# Substitutions in a minibinder against a DUF3800 protein

The target was a DUF3800 domain-containing protein from Actinomycetes.

Target sequence: MYYAWLDESGSNGALDPGTYILSAAICTAESIDVTRAAMRALLLGKGHRKLHWREEDEHRQQLIAATIASLDVEHLVVVRSDASTTDRPERQRRLCVERMLPELVALGVRHAYFESRGRKDDRRDHDTLDYLRRKHHVRGPLHIDHIGGPADPMLWIPDACCGAITQMRCGDDRCYQTLSSSVTLIDIAL

Starting binder sequence: MNLTEEEKRERAKELEERMDAVFEVQLVLVKEYLKTGSEEVLEAIQAYSDIHQELLKQRRAVLA

Structure prediction before any mutation:
Amino acid sequence: MYYAWLDESGSNGALDPGTYILSAAICTAESIDVTRAAMRALLLGKGHRKLHWREEDEHRQQLIAATIASLDVEHLVVVRSDASTTDRPERQRRLCVERMLPELVALGVRHAYFESRGRKDDRRDHDTLDYLRRKHHVRGPLHIDHIGGPADPMLWIPDACCGAITQMRCGDDRCYQTLSSSVTLIDIAL
Amino acid sequence: MNLTEEEKRERAKELEERMDAVFEVQLVLVKEYLKTGSEEVLEAIQAYSDIHQELLKQRRAVLA
Repeated sequence: MYYAWLDESGSNGALDPGTYILSAAICTAESIDVTRAAMRALLLGKGHRKLHWREEDEHRQQLIAATIASLDVEHLVVVRSDASTTDRPERQRRLCVERMLPELVALGVRHAYFESRGRKDDRRDHDTLDYLRRKHHVRGPLHIDHIGGPADPMLWIPDACCGAITQMRCGDDRCYQTLSSSVTLIDIAL
Repeated sequence: MNLTEEEKRERAKELEERMDAVFEVQLVLVKEYLKTGSEEVLEAIQAYSDIHQELLKQRRAVLA
């Protein structure tokens, strides 16, 4: 049985416009506690409650990527690029989620946790799953939920993966290369 | 004390080299923790994160 934690990114609006990235970090139930503890141990001292890739310097980003690469975690990433100016971010997200959830079920993921974006936005993710079930694109147990309040260190992993992929798409693949053997990258077109 | 731009660059480079050394140790400790689950190793990882944070603060101050 596998568990997944999901995070998203709009990439770099200036250097990589029209791009939406959805990343899932996938691990076994047995690996969760060790993985969470390792990520929490990377926190910079007092006053920091989470790792956020964009706020970390280059040395920290390399440490975070190398730590994640040592964990028993696989990454599934869906990227939608070259969106027109008429594609709203919520449409890009919905298309990425529609591609992601069937893949998670096929991999044996039974629980998927999103970072909450507020009640209305969180409901859209549930509506997408309901749609996929009605269309028979998801044909197995999958429970999705949204994490509110203090961030779960497991969510820092897909945040970092999004960050590494953004940097690769913008010309610096050093962190991505560290992760790449554990990453499955799916590009979706219009 | 007012450092020249060259002195700032040299001190920042020294701090970056120390951060590289901290990085190498932390990565070894992470791999050891994953093998053993040792609480002492986990505490050492956190201690090295605190050292890294201090080095970052010093580098920011030098370059300010």

All structures and effects on binding were predicted by computer, not measured.

## 1. Glutamine 26 to leucine

Relative to the starting design, changing glutamine 26 to leucine made a far poorer predicted binder. Gln26, in the binder's first helix, had rested against target Leu63, and the variant could not be placed reliably on the target. Leucine seemed a natural partner for leucine, but glutamine's reach or polar tip may have mattered.

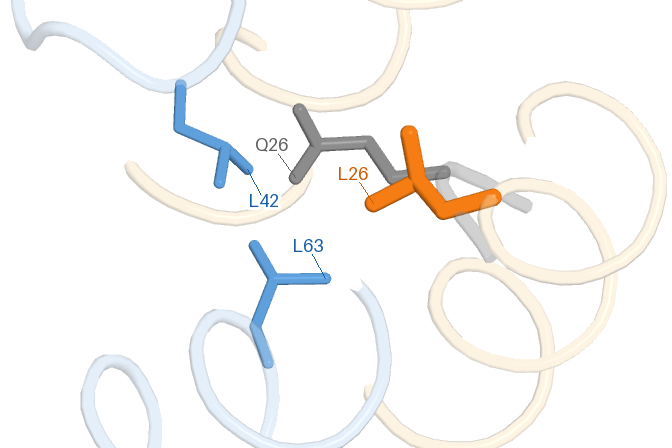
Glutamine 26 to leucine beside target Leu42 and Leu63, with the old side chain gray, the new one orange and target residues blue. Here and below, any dashes link polar atoms that lie close in one sampled model; a bond that most other predictions lack is treated as absent in the text.

## 2. Glutamine 46 to phenylalanine

Against the incumbent, still the starting design, the glutamine 46 to phenylalanine variant lost heavily on predicted affinity. From the binder's second helix, Gln46 had touched target Ala41 and hydrogen-bonded to the backbone of target Leu43. No dependable complex emerged with phenylalanine, perhaps because its ring was bulkier and could not form that bond.

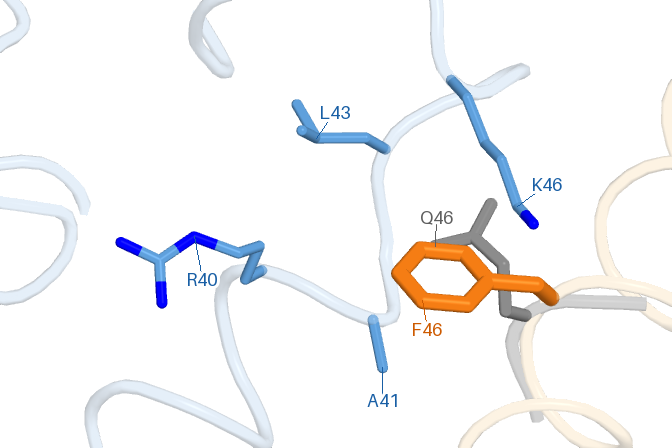
Glutamine 46 to phenylalanine, with target Arg40, Ala41, Leu43 and Lys46.

## 3. Aspartate 20 to leucine

With aspartate 20 changed to leucine, the binder was predicted to hold the target less firmly. Asp20, in its first helix, had hydrogen-bonded to target His59. Leucine offered the histidine no polar partner, a possible reason why the binding mode became uncertain.

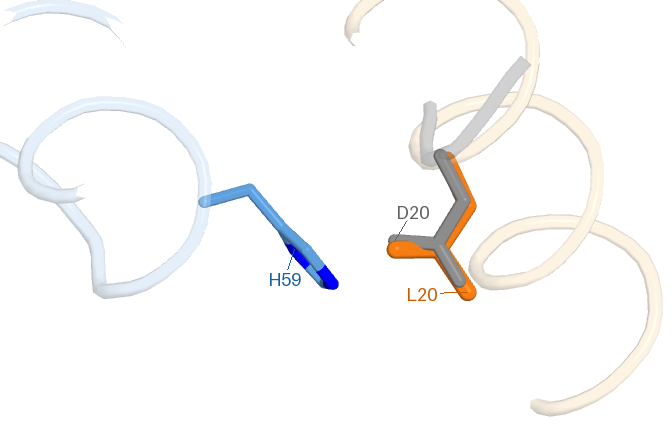
Aspartate 20 to leucine beside target His59.

## 4. Leucine 34 to histidine

Changing leucine 34 to histidine strongly disfavored modelled binding. Leu34, late in the binder's first helix, had lain against target Ser70 and Leu71. The variant found no convincing position, suggesting that a polar ring was a poor replacement for an aliphatic side chain here.

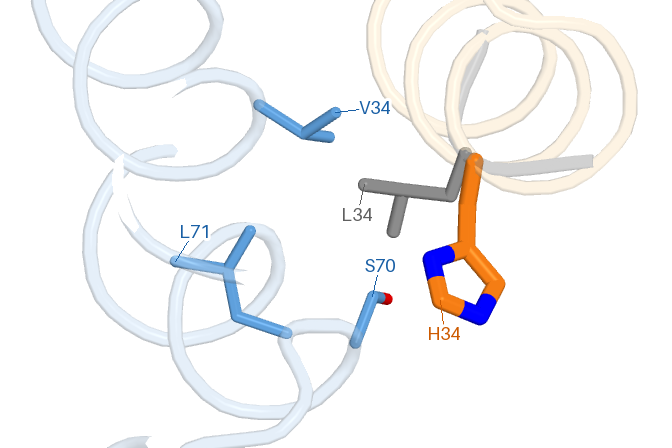
Leucine 34 to histidine, overlaid on the earlier design's pose, with target Val34, Ser70 and Leu71.

## 5. Aspartate 20 to lysine

Relative to the incumbent, aspartate 20 to lysine made a poorer predicted binder. The complex, previously containing a hydrogen bond from this position to target His59, could no longer be modelled with confidence. A long, positive side chain may have been ill suited to the histidine.

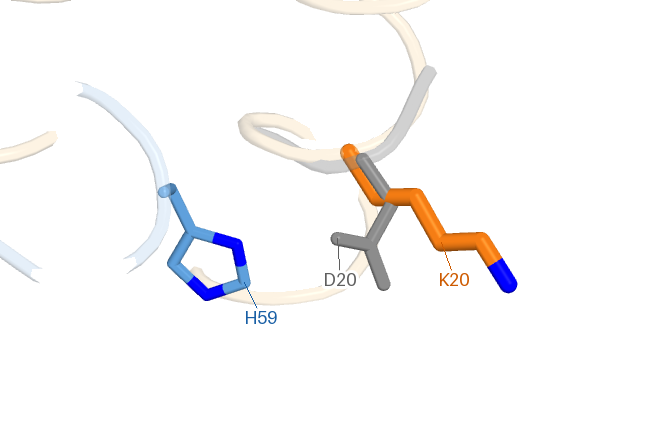
Aspartate 20 to lysine near target His59.

## 6. Aspartate 20 to serine

The aspartate 20 to serine variant won on predicted affinity by a wide margin and became the incumbent. Binder Ser20 only grazed target His59, but binder Glu16 now hydrogen-bonded to that histidine. Binder Tyr33 traded target Val34 for Ala41, while binder Phe23 and Leu34 lost touch with target Ala66 and Ser70, respectively. The smaller residue may have let the helix resettle, though the contacts did not explain so large a gain.

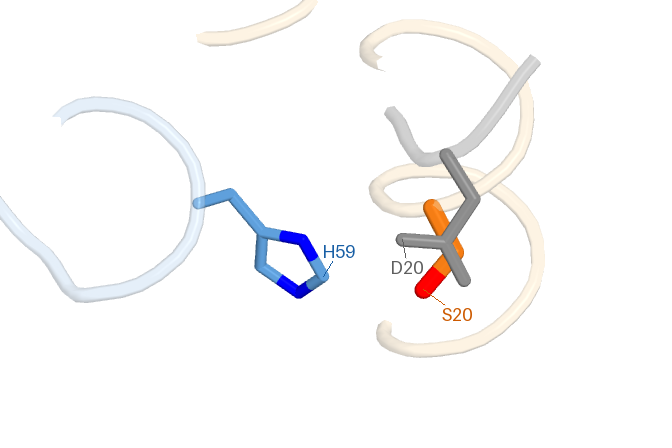
Aspartate 20 to serine, with target His59.

## 7. Aspartate 50 to serine

With aspartate 50 changed to serine, the binder was expected to hold the target less firmly than the incumbent did. Either residue at this second-helix position merely brushed target Gly45. Elsewhere, binder Tyr33 lost target Ala41, while several starting contacts returned, including the bond from binder Gln46 to the target backbone. No local cause was evident.

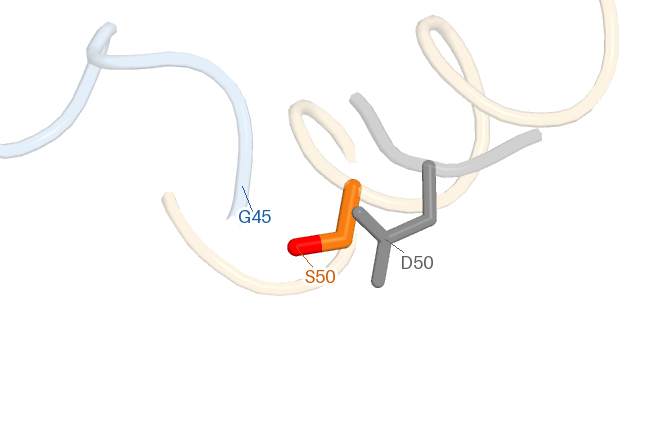
Aspartate 50 to serine near target Gly45.

## 8. Methionine 19 to threonine

Methionine 19 to threonine strongly disfavored predicted binding. Met19, in the binder's first helix, had leaned on target His59, and the variant had no reliable placement. Short, β-branched threonine probably could not cover the ring as well, and it is also less suited to a helix.

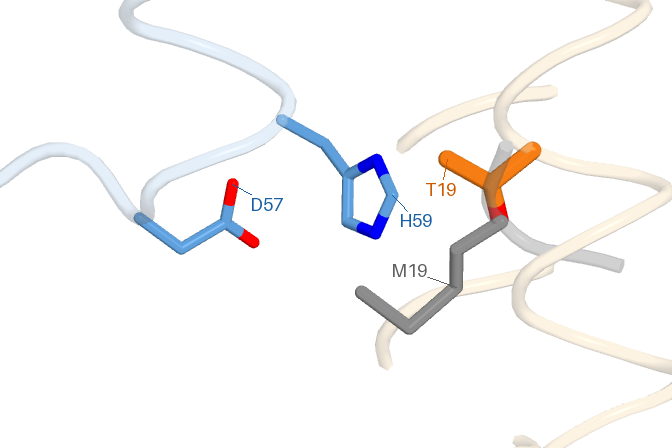
Methionine 19 to threonine, with target Asp57 and His59.

## 9. Serine 20 to methionine and serine 49 to asparagine

Together, serine 20 to methionine and serine 49 to asparagine made a poorer predicted binder than the incumbent. Binder Met20, like serine, scarcely met target His59. In the second helix, Ser49 had only skimmed target Leu44 and Arg60, whereas Asn49 pressed against that leucine and hydrogen-bonded to target Arg60 and the backbone of target Ala41 and Leu43. Binder His52, however, lost target His59. New hydrogen bonds did not guarantee improvement, and neither substitution could be blamed alone.

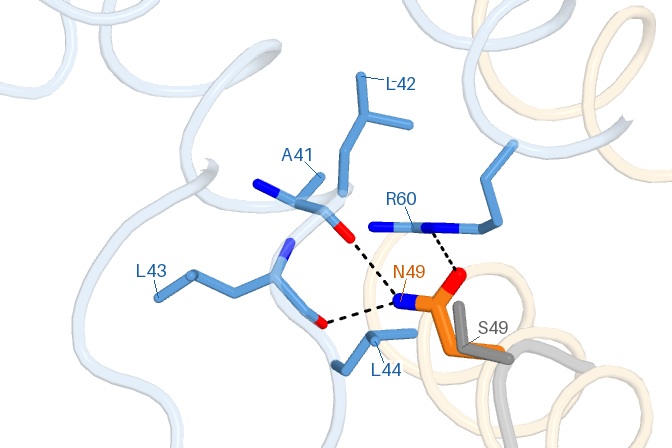
Serine 49 to asparagine among target Ala41, Leu42, Leu43, Leu44 and Arg60.

## 10. Valine 30 to methionine

Against the incumbent, the valine 30 to methionine variant won on computed affinity and was carried forward. Val30, in the binder's first helix, had touched target Thr67; Met30 instead reached target Ala38, Ala41 and Leu42. The longer, flexible chain plausibly suited this nonpolar patch well enough to offset contacts lost by binder Leu27, Ile45 and His52.

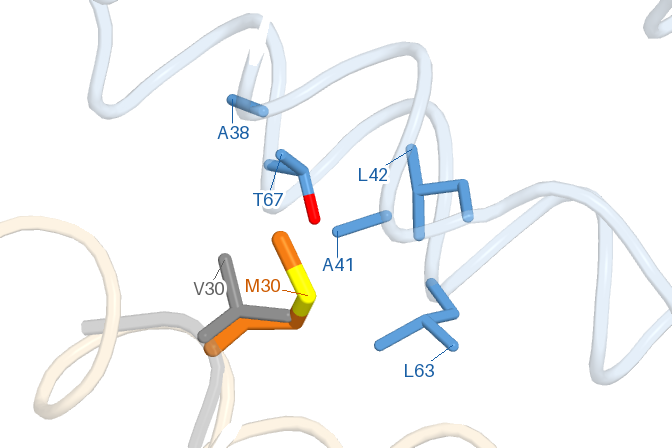
Valine 30 to methionine, with target Ala38, Ala41, Leu42, Leu63 and Thr67.

## 11. Phenylalanine 23 to leucine and leucine 34 to isoleucine

With phenylalanine 23 changed to leucine and leucine 34 to isoleucine, the binder was predicted to hold the target more firmly, and both first-helix substitutions were kept. Binder Leu23 retained target Gln62 and Leu63, while binder Ile34 added target Ala38 and Ser70 to the existing contact with Leu71. Binder His52 regained target His59, and binder Met30 lost target Ala41. The aliphatic pair may have fitted more snugly, but their contributions were not separated.

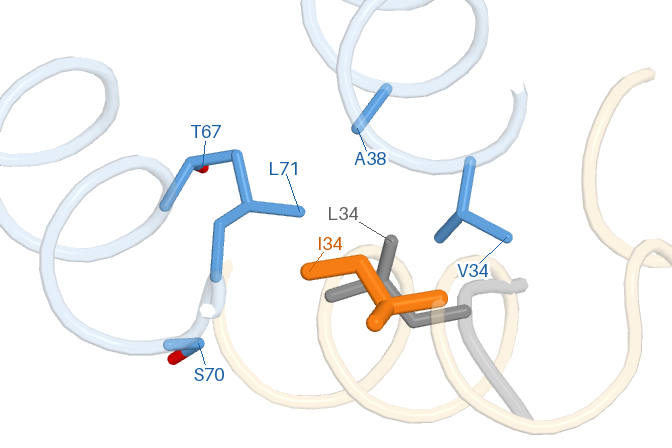
Leucine 34 to isoleucine among target Val34, Ala38, Thr67, Ser70 and Leu71.

## 12. Glutamate 16 to methionine and histidine 52 to glutamine

Combining glutamate 16 to methionine with histidine 52 to glutamine disfavored modelled binding. Binder Met16 touched target His59 without glutamate's hydrogen bond. In the second helix, His52 had hydrogen-bonded to target Asp57 and nestled against target His59 and Arg60, whereas Gln52 hardly reached even the histidine. Either loss could have explained the decline.

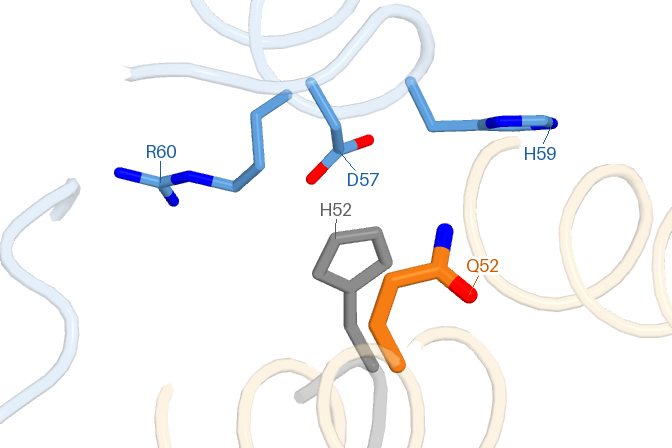
Histidine 52 to glutamine, with target Asp57, His59 and Arg60.

## 13. Serine 20 to aspartate

Reverting serine 20 to aspartate made a roughly equivalent predicted binder, so the incumbent stayed. By now binder Ser20 hydrogen-bonded to target His59; aspartate did likewise, while binder Glu16 lost its own bond to that residue. Serine's large advantage in design 6 apparently depended on the surrounding sequence.

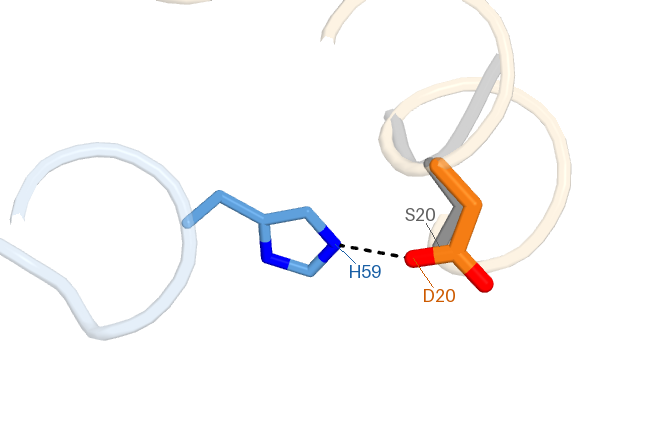
Serine 20 to aspartate beside target His59.

## 14. Lysine 31 to leucine

The lysine 31 to leucine variant about tied with the incumbent on predicted affinity and was not kept. Both side chains at this first-helix position made only glancing contact with target Ser70, so leucine probably had little surface to bury. Binder Met30 gained target Ala41, while binder Ile34 lost target Ser70.

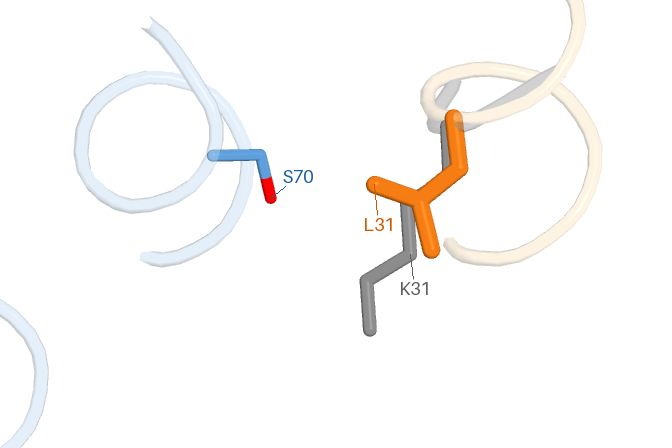
Lysine 31 to leucine near target Ser70.

## 15. Serine 20 to threonine and isoleucine 45 to phenylalanine

With serine 20 changed to threonine and isoleucine 45 to phenylalanine, the binder was expected to hold the target about as firmly, and the incumbent stood. Binder Thr20 preserved the hydrogen bond to target His59. In the second helix, Ile45 had scarcely reached target Ala41, whereas Phe45 lay against target Ala41, Leu42 and Leu63. Losses may have cancelled the added packing, since binder Glu16 no longer bonded to target His59 and binder Ile34 left target Ser70.

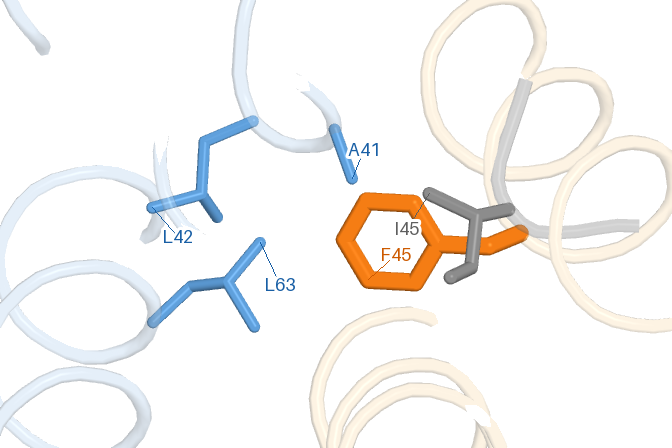
Isoleucine 45 to phenylalanine, with target Ala41, Leu42 and Leu63.

## What the target wanted from a binder

Design 11 was the best overall, with far better predicted binding than the start and a confidently modelled interface. It combined aspartate 20 to serine, phenylalanine 23 to leucine, valine 30 to methionine and leucine 34 to isoleucine.

Final binder sequence: MNLTEEEKRERAKELEERMSAVLEVQLVLMKEYIKTGSEEVLEAIQAYSDIHQELLKQRRAVLA

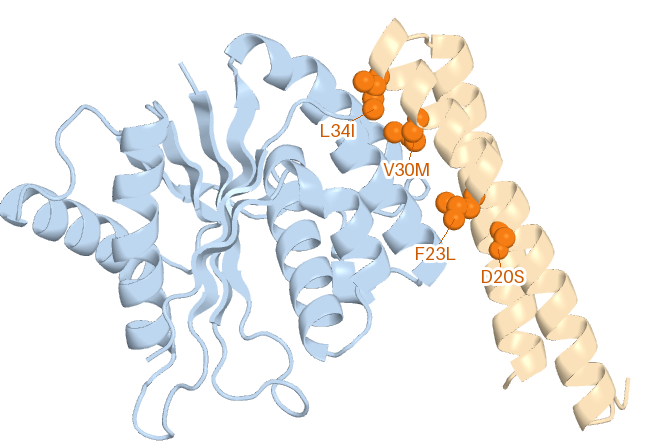
The final complex, with the target pale blue, the binder pale orange and the substituted side chains as orange spheres.

Around target His59, the predictions favored methionine at binder position 19 and a small hydrogen-bonding residue at 20: serine or, in the later background, aspartate. They also favored keeping binder Glu16 and His52, which were tested only together. Nearby, binder Arg59, never varied, formed a salt bridge with target Glu58.

Along the more nonpolar surface, the predictions favored binder Met30 reaching target Ala38 and Leu42, and the aliphatic pair of binder Leu23 and Ile34 against target Leu63 and Leu71, respectively.

They argued against threonine at binder position 19, leucine or lysine at 20, histidine at 34 and serine at 50. Added hydrophobicity was no general remedy, since glutamine was strongly preferred to leucine at 26 and to phenylalanine at 46.